Changing a minibinder against a bacterial antibiotic biosynthesis monooxygenase

The surface that the binder covers on this antibiotic biosynthesis monooxygenase spans helices, a proline-bearing loop and part of a strand, mixing hydrophobic side chains with charged and polar ones. The 92-residue binder meets it mainly with its third and fourth helices.

Target sequence: MILEVAHIKTHAERESEFEEAMRQAAPILMASAGYIGHDIHRCVENPSQYILFVRWQTLEDHMQGFRGSSAFTQWRAILNPHFAEPPQVLHYNQTHAFGQKA

Starting binder: SEEERALEEFIREIRRIREAFERGEIDWRAAYRLLSAIKRRLPNLKDADLQWDFEDLLQFAAIRDEKFRQQMIDLMSEIEEKLREALRRARQ

This is the structural model for those sequences.
């Protein structure tokens, strides 16, 4: 399992439009091979900033599978108009897990 | 024009990096450094699609995994082609 983390900046005063676009795009991502789950968070301190977490079975599932697919073209077409700048994307391996609450 | 000259320069730089990387003349680290220098000048091109593609390219260069070598080379070729299309439009 690998965690994709995307830092997103949207256009000011258009946050609800972005959030709706993310909802519309979700099935495209969810249908991808190796997809495990995703969630999106709006920054409290800077309301036009978001962080997207996507869990993939492997790095290749994201970087080759999804990124190399027509599904990615569709995903990008829905979301790109809402980004004020290119998202900053990194991948993380989990080293430890602490404190699991039910 | 100034746009034409900038596009011609970006095309030459991308081609040189792609060919050198393809031939093994530069490694992942050198490719990342050279592409990062180009990226810093890229906002002078008002083309969001190219900026997104360049972010993807730099991500491959930062991962430095041989499994993605051909995909990175292919993406450089795609960016080069898009720059050539932009140059053709600028010359019309």
């Amino acid at each position: 399992m690998i965690l994709e983390v995307a830092h997103i900046k949207t256009h000011a005063e258009r946050e609800s439009e972005f959030e709706e676009a993310m909802r519309q795009a979700a099935p495209i991502l969810m249908a991808s091979a190796g997809y495990i789950g995703h969630d999106i968070h709006r920054c409290v301190e800077n309301p036009s900033q978001y962080i997207l977490f996507v869990r993939w079975q492997t790095l290749e599932d994201h970087m080759q599978g999804f990124r190399g697919s027509s599904a990615f073209t569709q995903w990008r077409a829905i979301l790109n108009p809402h980004f004020a700048e290119p998202p900053q994307v990194l991948h993380y391996n989990q080293t430890h897990a602490f404190g699991q609450k039910a | 024009s100034e746009e034409e000259r900038a596009l011609e320069e970006f095309i030459r730089e991308i081609r040189r990096i792609r060919e050198a990387f393809e031939r093994g003349e530069i490694d992942w680290r050198a490719a990342y450094r050279l592409l990062s220098a180009i990226k810093r000048r890229l906002p002078n091109l008002k083309d969001a699609d190219l900026q997104w593609d360049f972010e993807d390219l730099l991500q491959f260069a930062a991962i430095r995994d041989e499994k993605f070598r051909q995909q990175m080379i292919d993406l450089m070729s795609e960016i080069e082609e898009k720059l050539r299309e932009a140059l053709r439009r600028a010359r019309q």

Every structure here, and every gain, loss or tie in binding, is a computed estimate rather than a measurement. Each mutant is compared with the parent sequence, the best design so far, and all changes are in the binder.

Problem. Binder Lys67 lies against target Glu60 and forms a salt bridge with it, while its backbone hydrogen-bonds to target Gln64. What's the verdict on p.Lys67Arg?

Solution. Neutral. Predicted binding is about the same, and the parent sequence stays. Arginine loses the backbone bond but keeps the packing and salt bridge with Glu60, so either positive side chain seems to serve.

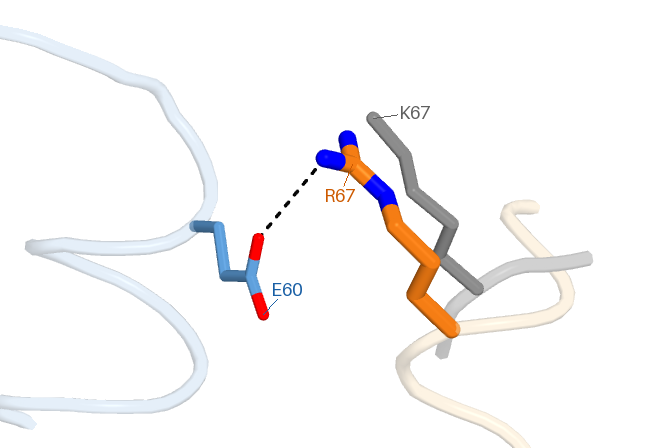
The p.Lys67Arg change beside target Glu60, with the old side chain gray, the new one orange and the target blue. Dashes in these pictures mark polar contacts in a single prediction; only those that persist from model to model count as bonds in the text.

Problem. Following p.Lys67Tyr, which replaces that same partner of target Glu60, how does the binder compare with the parent sequence?

Solution. It is predicted to bind worse and is dropped. Tyrosine rests against target Glu60 and Gln64 and hydrogen-bonds to the latter, while binder Asp49 gains a bond to target Asn80. These gains apparently cannot replace the lost salt bridge.

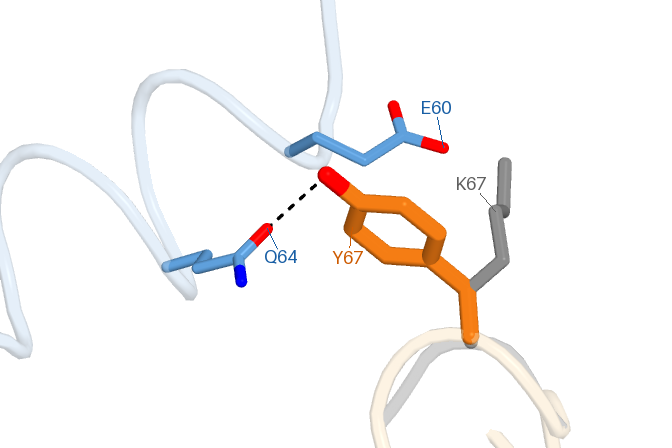
The p.Lys67Tyr change with target Glu60 and Gln64.

Problem. Next to Lys67, binder Phe68 nestles among target Leu59, Glu60, Met63 and Gln64. Would the binder be predicted to bind better or worse after p.Lys67Ile and p.Phe68His together?

Solution. Far worse, by prediction, and both are discarded. The model cannot place this mutant reliably, so there are no contacts to read. Losing a positive charge and a hydrophobic ring could both hurt, but their shares cannot be separated.

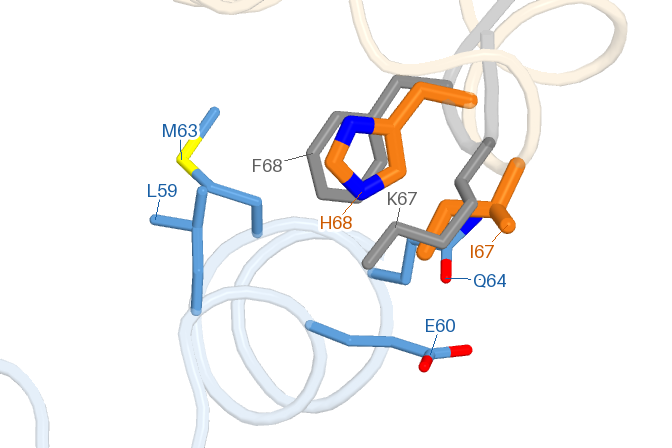
The p.Lys67Ile and p.Phe68His changes with target Leu59, Glu60, Met63 and Gln64.

Problem. Binder Asp53 forms a salt bridge with target Arg76. Would the p.Asp53Asn mutant be expected to bind less well than the parent sequence?

Solution. No; comparable binding is expected, and the parent sequence stays. Asparagine only grazes Arg76, but binder Asp49 offers that arginine another negative charge, which may cushion the loss. Binder Lys82 also no longer sits near the like-charged Arg76.

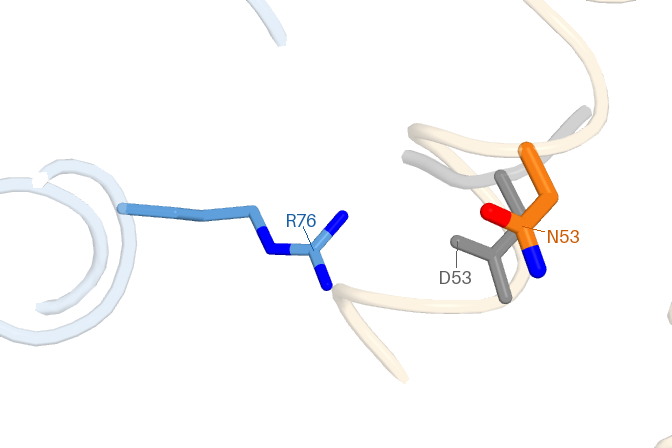
The p.Asp53Asn change with target Arg76.

Problem. Binder Asp56 lies against target Arg67 in a salt bridge. Binder Gln59 touches target Met63 and Val89 and hydrogen-bonds to Arg67, His91 and the Val89 backbone. What's the verdict on p.Asp56Lys with p.Gln59Phe?

Solution. Very unfavourable, with much weaker predicted binding and no dependable arrangement of the complex. Neither is kept. Lysine would bring a positive charge toward Arg67, and phenylalanine cannot make glutamine's hydrogen bonds; either or both may be responsible.

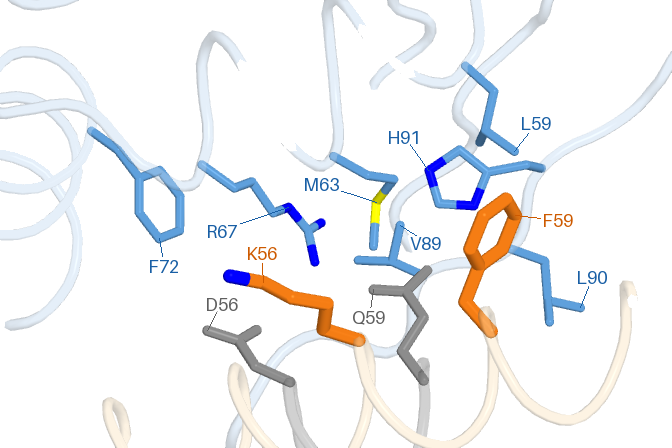
The p.Asp56Lys and p.Gln59Phe changes near target Met63, Arg67, Val89 and His91.

Problem. Binder Asp49 holds target Arg76 through a salt bridge and a backbone hydrogen bond. Following p.Asp49Met, how does the binder compare with the parent sequence?

Solution. It is predicted to bind better and becomes the parent sequence. Methionine lies along target Arg76 and Asn80, binder Trp52 gains contact with target Trp75, and binder Phe60 with target Arg67. Arginine has a hydrocarbon stem as well as a charged tip, and the added packing probably outweighs the lost bridge.

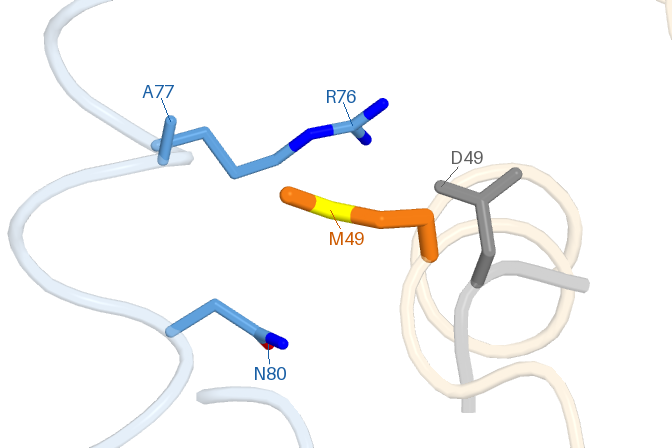
The p.Asp49Met change with target Arg76, Ala77 and Asn80.

Problem. Binder Phe68 covers target Leu59, Glu60, Met63 and Gln64. Would the binder be predicted to bind better or worse after p.Phe68Trp?

Solution. Worse, the prediction suggests, so phenylalanine stays. Tryptophan keeps the other neighbours but loses Gln64, and binder Phe60 parts from target Arg67. The larger ring may fit less snugly and shift the surrounding interface.

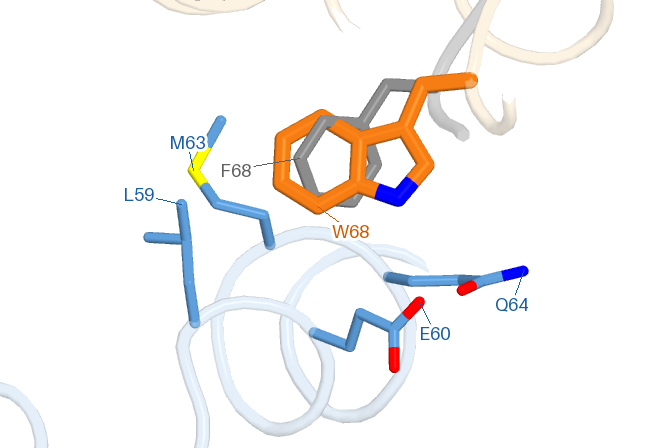
The p.Phe68Trp change with target Leu59, Glu60, Met63 and Gln64.

Problem. Binder Ala48, on the third helix, only brushes target Asn80. Would the p.Ala48Ser mutant be expected to bind less well than the parent sequence?

Solution. No; better binding is predicted, and Ser48 joins Met49 in the parent sequence. Serine hydrogen-bonds to Asn80. Its hydroxyl gives that amide a partner with little added bulk, which likely explains the gain.

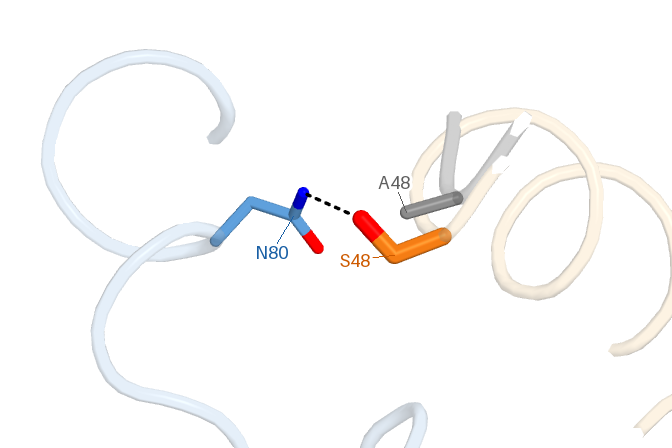
The p.Ala48Ser change with target Asn80.

Problem. Binder Asp56 pairs with target Arg67, and binder Phe68 sits against the patch around target Leu59 and Met63. What's the verdict on p.Asp56Phe with p.Phe68Asp?

Solution. Strongly unfavourable in the prediction, and both are dropped. Phe56 meets target Met63 and Arg67 without a salt bridge, while Asp68 merely skims target Gln64. Binder Gln59 loses its bonds to target Arg67 and His91, and binder Glu55 leaves target Pro86. Aspartate seems ill suited to a greasy patch beside acidic target Glu60, though neither change is tested alone.

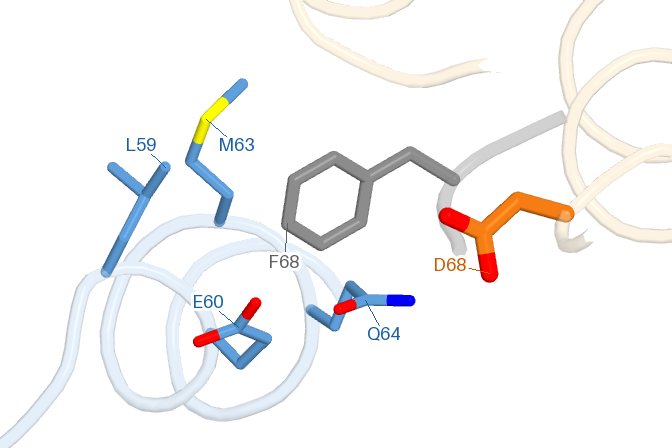
The p.Phe68Asp change with target Leu59, Glu60, Met63 and Gln64.

Problem. Binder Trp52 lies among target Arg76, Asn80, Phe83 and Pro87. Following p.Trp52Val, how does the binder compare with the parent sequence?

Solution. It is predicted to bind far worse, with no trustworthy position on the target, so tryptophan stays. Valine is hydrophobic too, but probably much too small to span the surface that the broad indole ring covers.

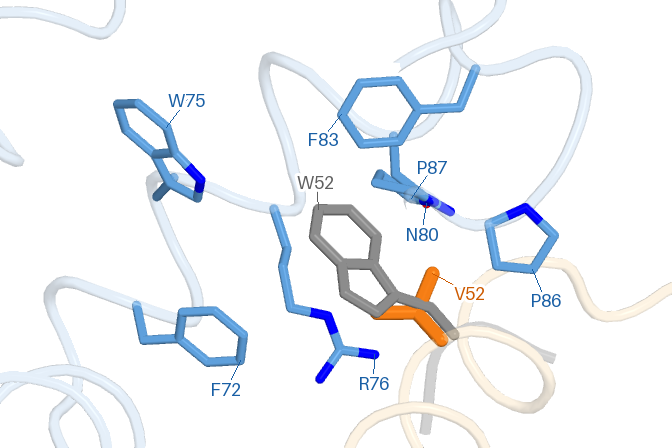
The p.Trp52Val change near target Trp75, Arg76, Asn80, Phe83 and Pro87.

Problem. Binder Phe68 contacts the patch around target Met63, and binder Lys82 lies near the like-charged target Arg76. Would the binder be predicted to bind better or worse after p.Phe68Val with p.Lys82Arg?

Solution. Much worse, as modelled, and neither is kept. Val68 scarcely reaches target Gln64, and Arg82 leaves the like charges close. Binder Trp52 gains target Phe72, but binder Gln59, Lys67 and Gln71 lose hydrogen bonds to target Arg67, Gln64 and Met63, respectively. The missing ring is a plausible cause, though the pairing leaves this unproven.

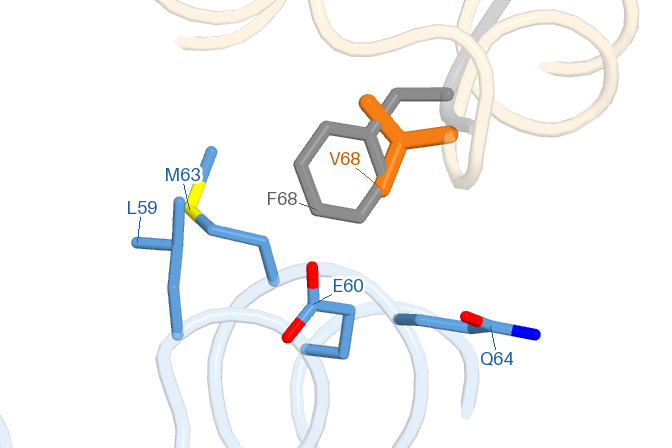
The p.Phe68Val change with target Leu59, Glu60, Met63 and Gln64.

Problem. Binder Asp53 still forms its salt bridge with target Arg76, in a parent sequence that now carries Ser48 and Met49. Would the p.Asp53Asn mutant be expected to bind less well this time?

Solution. Yes, far weaker binding is predicted, and aspartate stays. Asparagine hydrogen-bonds to Arg76 and binder Lys82 is again clear of that arginine, but the salt bridge is gone. With Asp49 already replaced, this probably removes the last charged partner of Arg76. A change tolerated in one background can be costly in another.

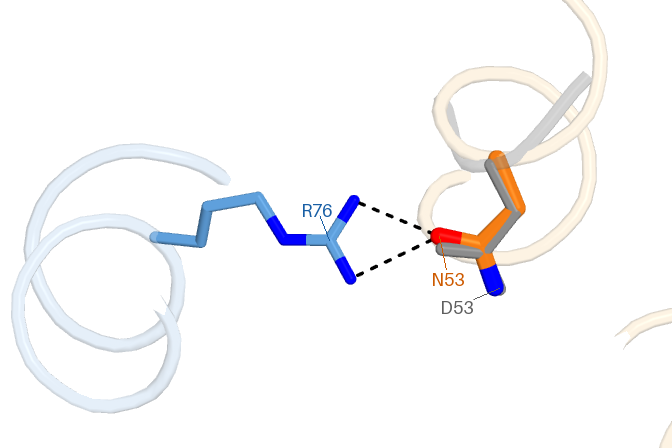
The p.Asp53Asn change with target Arg76.

Problem. Binder Gln71 hydrogen-bonds to the backbone of target Met63 and rests against target Gln64. What's the verdict on p.Gln71Lys?

Solution. Unfavourable, with weaker predicted binding, so it is dropped. Lysine makes only glancing contact with target Met63, Arg67 and Gly68. The lost hydrogen bond and a positive charge near Arg67 could both contribute.

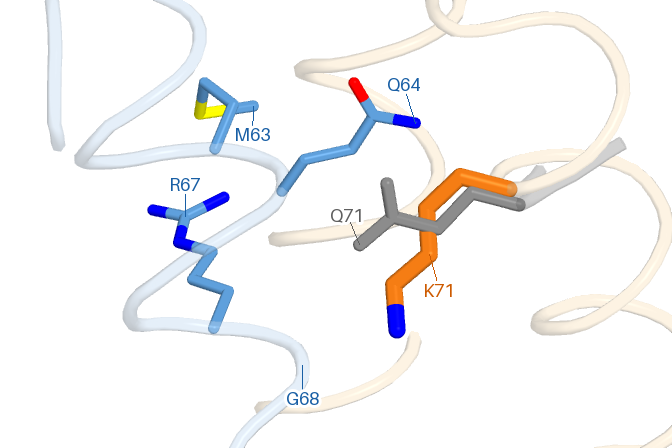
The p.Gln71Lys change with target Met63, Gln64, Arg67 and Gly68.

Problem. Binder Glu55 leans against Pro86 in the target's loop. Following p.Glu55Asp, how does the binder compare with the parent sequence?

Solution. It is expected to bind worse, and glutamate stays. Aspartate hardly reaches target Pro86 and Pro87, and binder Gln59 loses its packing with target Val89, although binder Trp52 gains target Phe72. Since the charge is unchanged, side-chain length seems to matter.

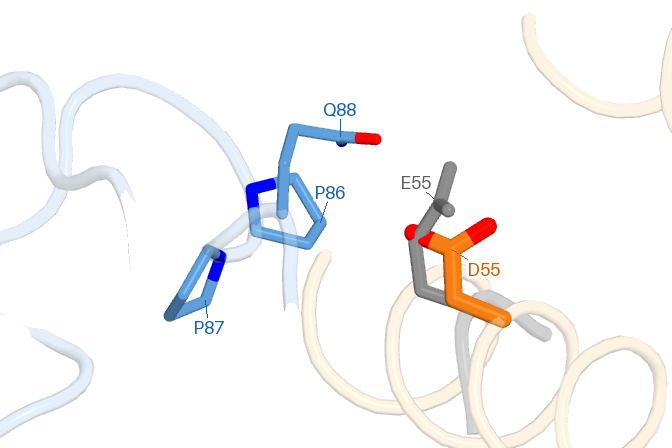
The p.Glu55Asp change with target Pro86, Pro87 and Gln88.

Problem. Binder Gln51 also rests against target Pro86. Would the binder be predicted to bind better or worse after p.Gln51Ile?

Solution. Worse, according to the prediction, and it is not kept. Isoleucine still touches Pro86, but binder Glu55 no longer does. The branched side chain may disturb its neighbour's fit.

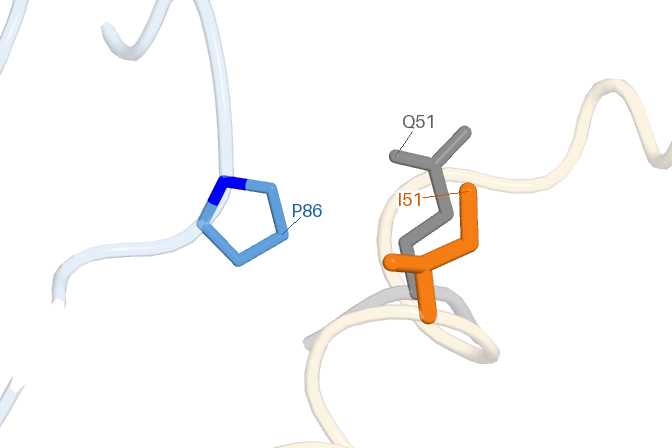
The p.Gln51Ile change with target Pro86.

Problem. Would the p.Gln51Trp mutant, altered at the same contact with target Pro86, be expected to bind less well than the parent sequence?

Solution. Yes, much weaker binding is expected, so glutamine stays. Tryptophan meets Pro86, but binder Ser48 loses its bond to target Asn80, and binder Met49 leaves target Arg76 and Asn80. Like isoleucine, it seems to hold the proline at the expense of nearby contacts.

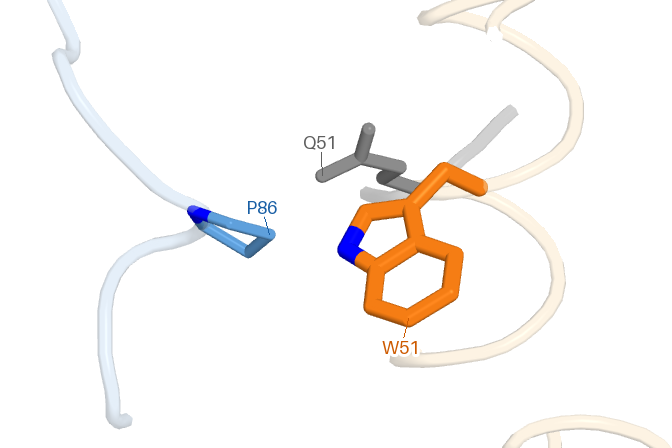
The p.Gln51Trp change with target Pro86.

Problem. Binder Asp56 has its salt bridge to target Arg67, while binder Gln59 touches target Met63 and Val89 and hydrogen-bonds to Arg67, His91 and the Val89 backbone. What's the verdict on p.Asp56Ile with p.Gln59Glu?

Solution. Favourable: predicted binding improves, and both are carried forward. Ile56 lies against target Arg67 and Phe72. Glu59 gives up glutamine's hydrogen bonds and the Met63 contact, but keeps Val89 and takes over the salt bridge to Arg67. Moving the charge along the helix plausibly frees position 56 for hydrophobic packing, though neither change can be credited alone.

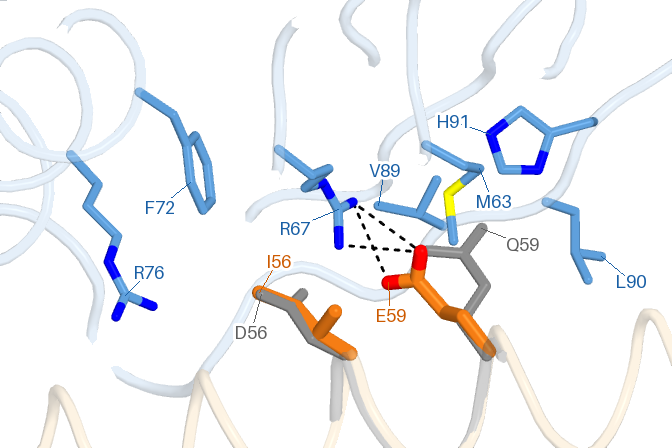
The p.Asp56Ile and p.Gln59Glu changes near target Met63, Arg67, Phe72 and Val89.

This last mutant is the best design overall. It carries p.Ala48Ser, p.Asp49Met, p.Asp56Ile and p.Gln59Glu, and is predicted to bind far better than the starting binder, with a confidently modelled interface.

Final binder: SEEERALEEFIREIRRIREAFERGEIDWRAAYRLLSAIKRRLPNLKDSMLQWDFEILLEFAAIRDEKFRQQMIDLMSEIEEKLREALRRARQ

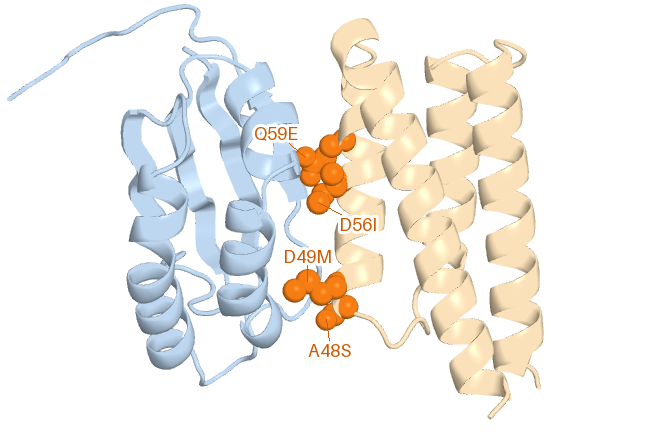
The final complex, with the target pale blue, the binder pale orange and the side chains that differ from the start as orange spheres.

On this target, the predictions favor well-fitted aromatic rings at binder positions 52 and 68: tryptophan between target Trp75, Arg76, Asn80, Phe83 and the loop prolines, and phenylalanine over target Leu59 and Met63. They also favor opposite charges for target Glu60, Arg67 and Arg76, supplied by binder Lys67 (or arginine), Glu59 and Asp53. With the target's arginines paired, hydrophobic Met49 and Ile56 can lie alongside them. Binder Ser48 and Gln71 provide hydrogen bonds, and Gln51 and Glu55 suit the surface at target Pro86.

The predictions argue against shrinking Trp52, enlarging Phe68, shortening Glu55, putting lysine at position 71 or placing bulky hydrophobic residues at position 51. Every mutant that replaces Phe68 fares worse in the model, though most carry a second change. The predictions also caution against taking away a charged target residue's last salt-bridge partner.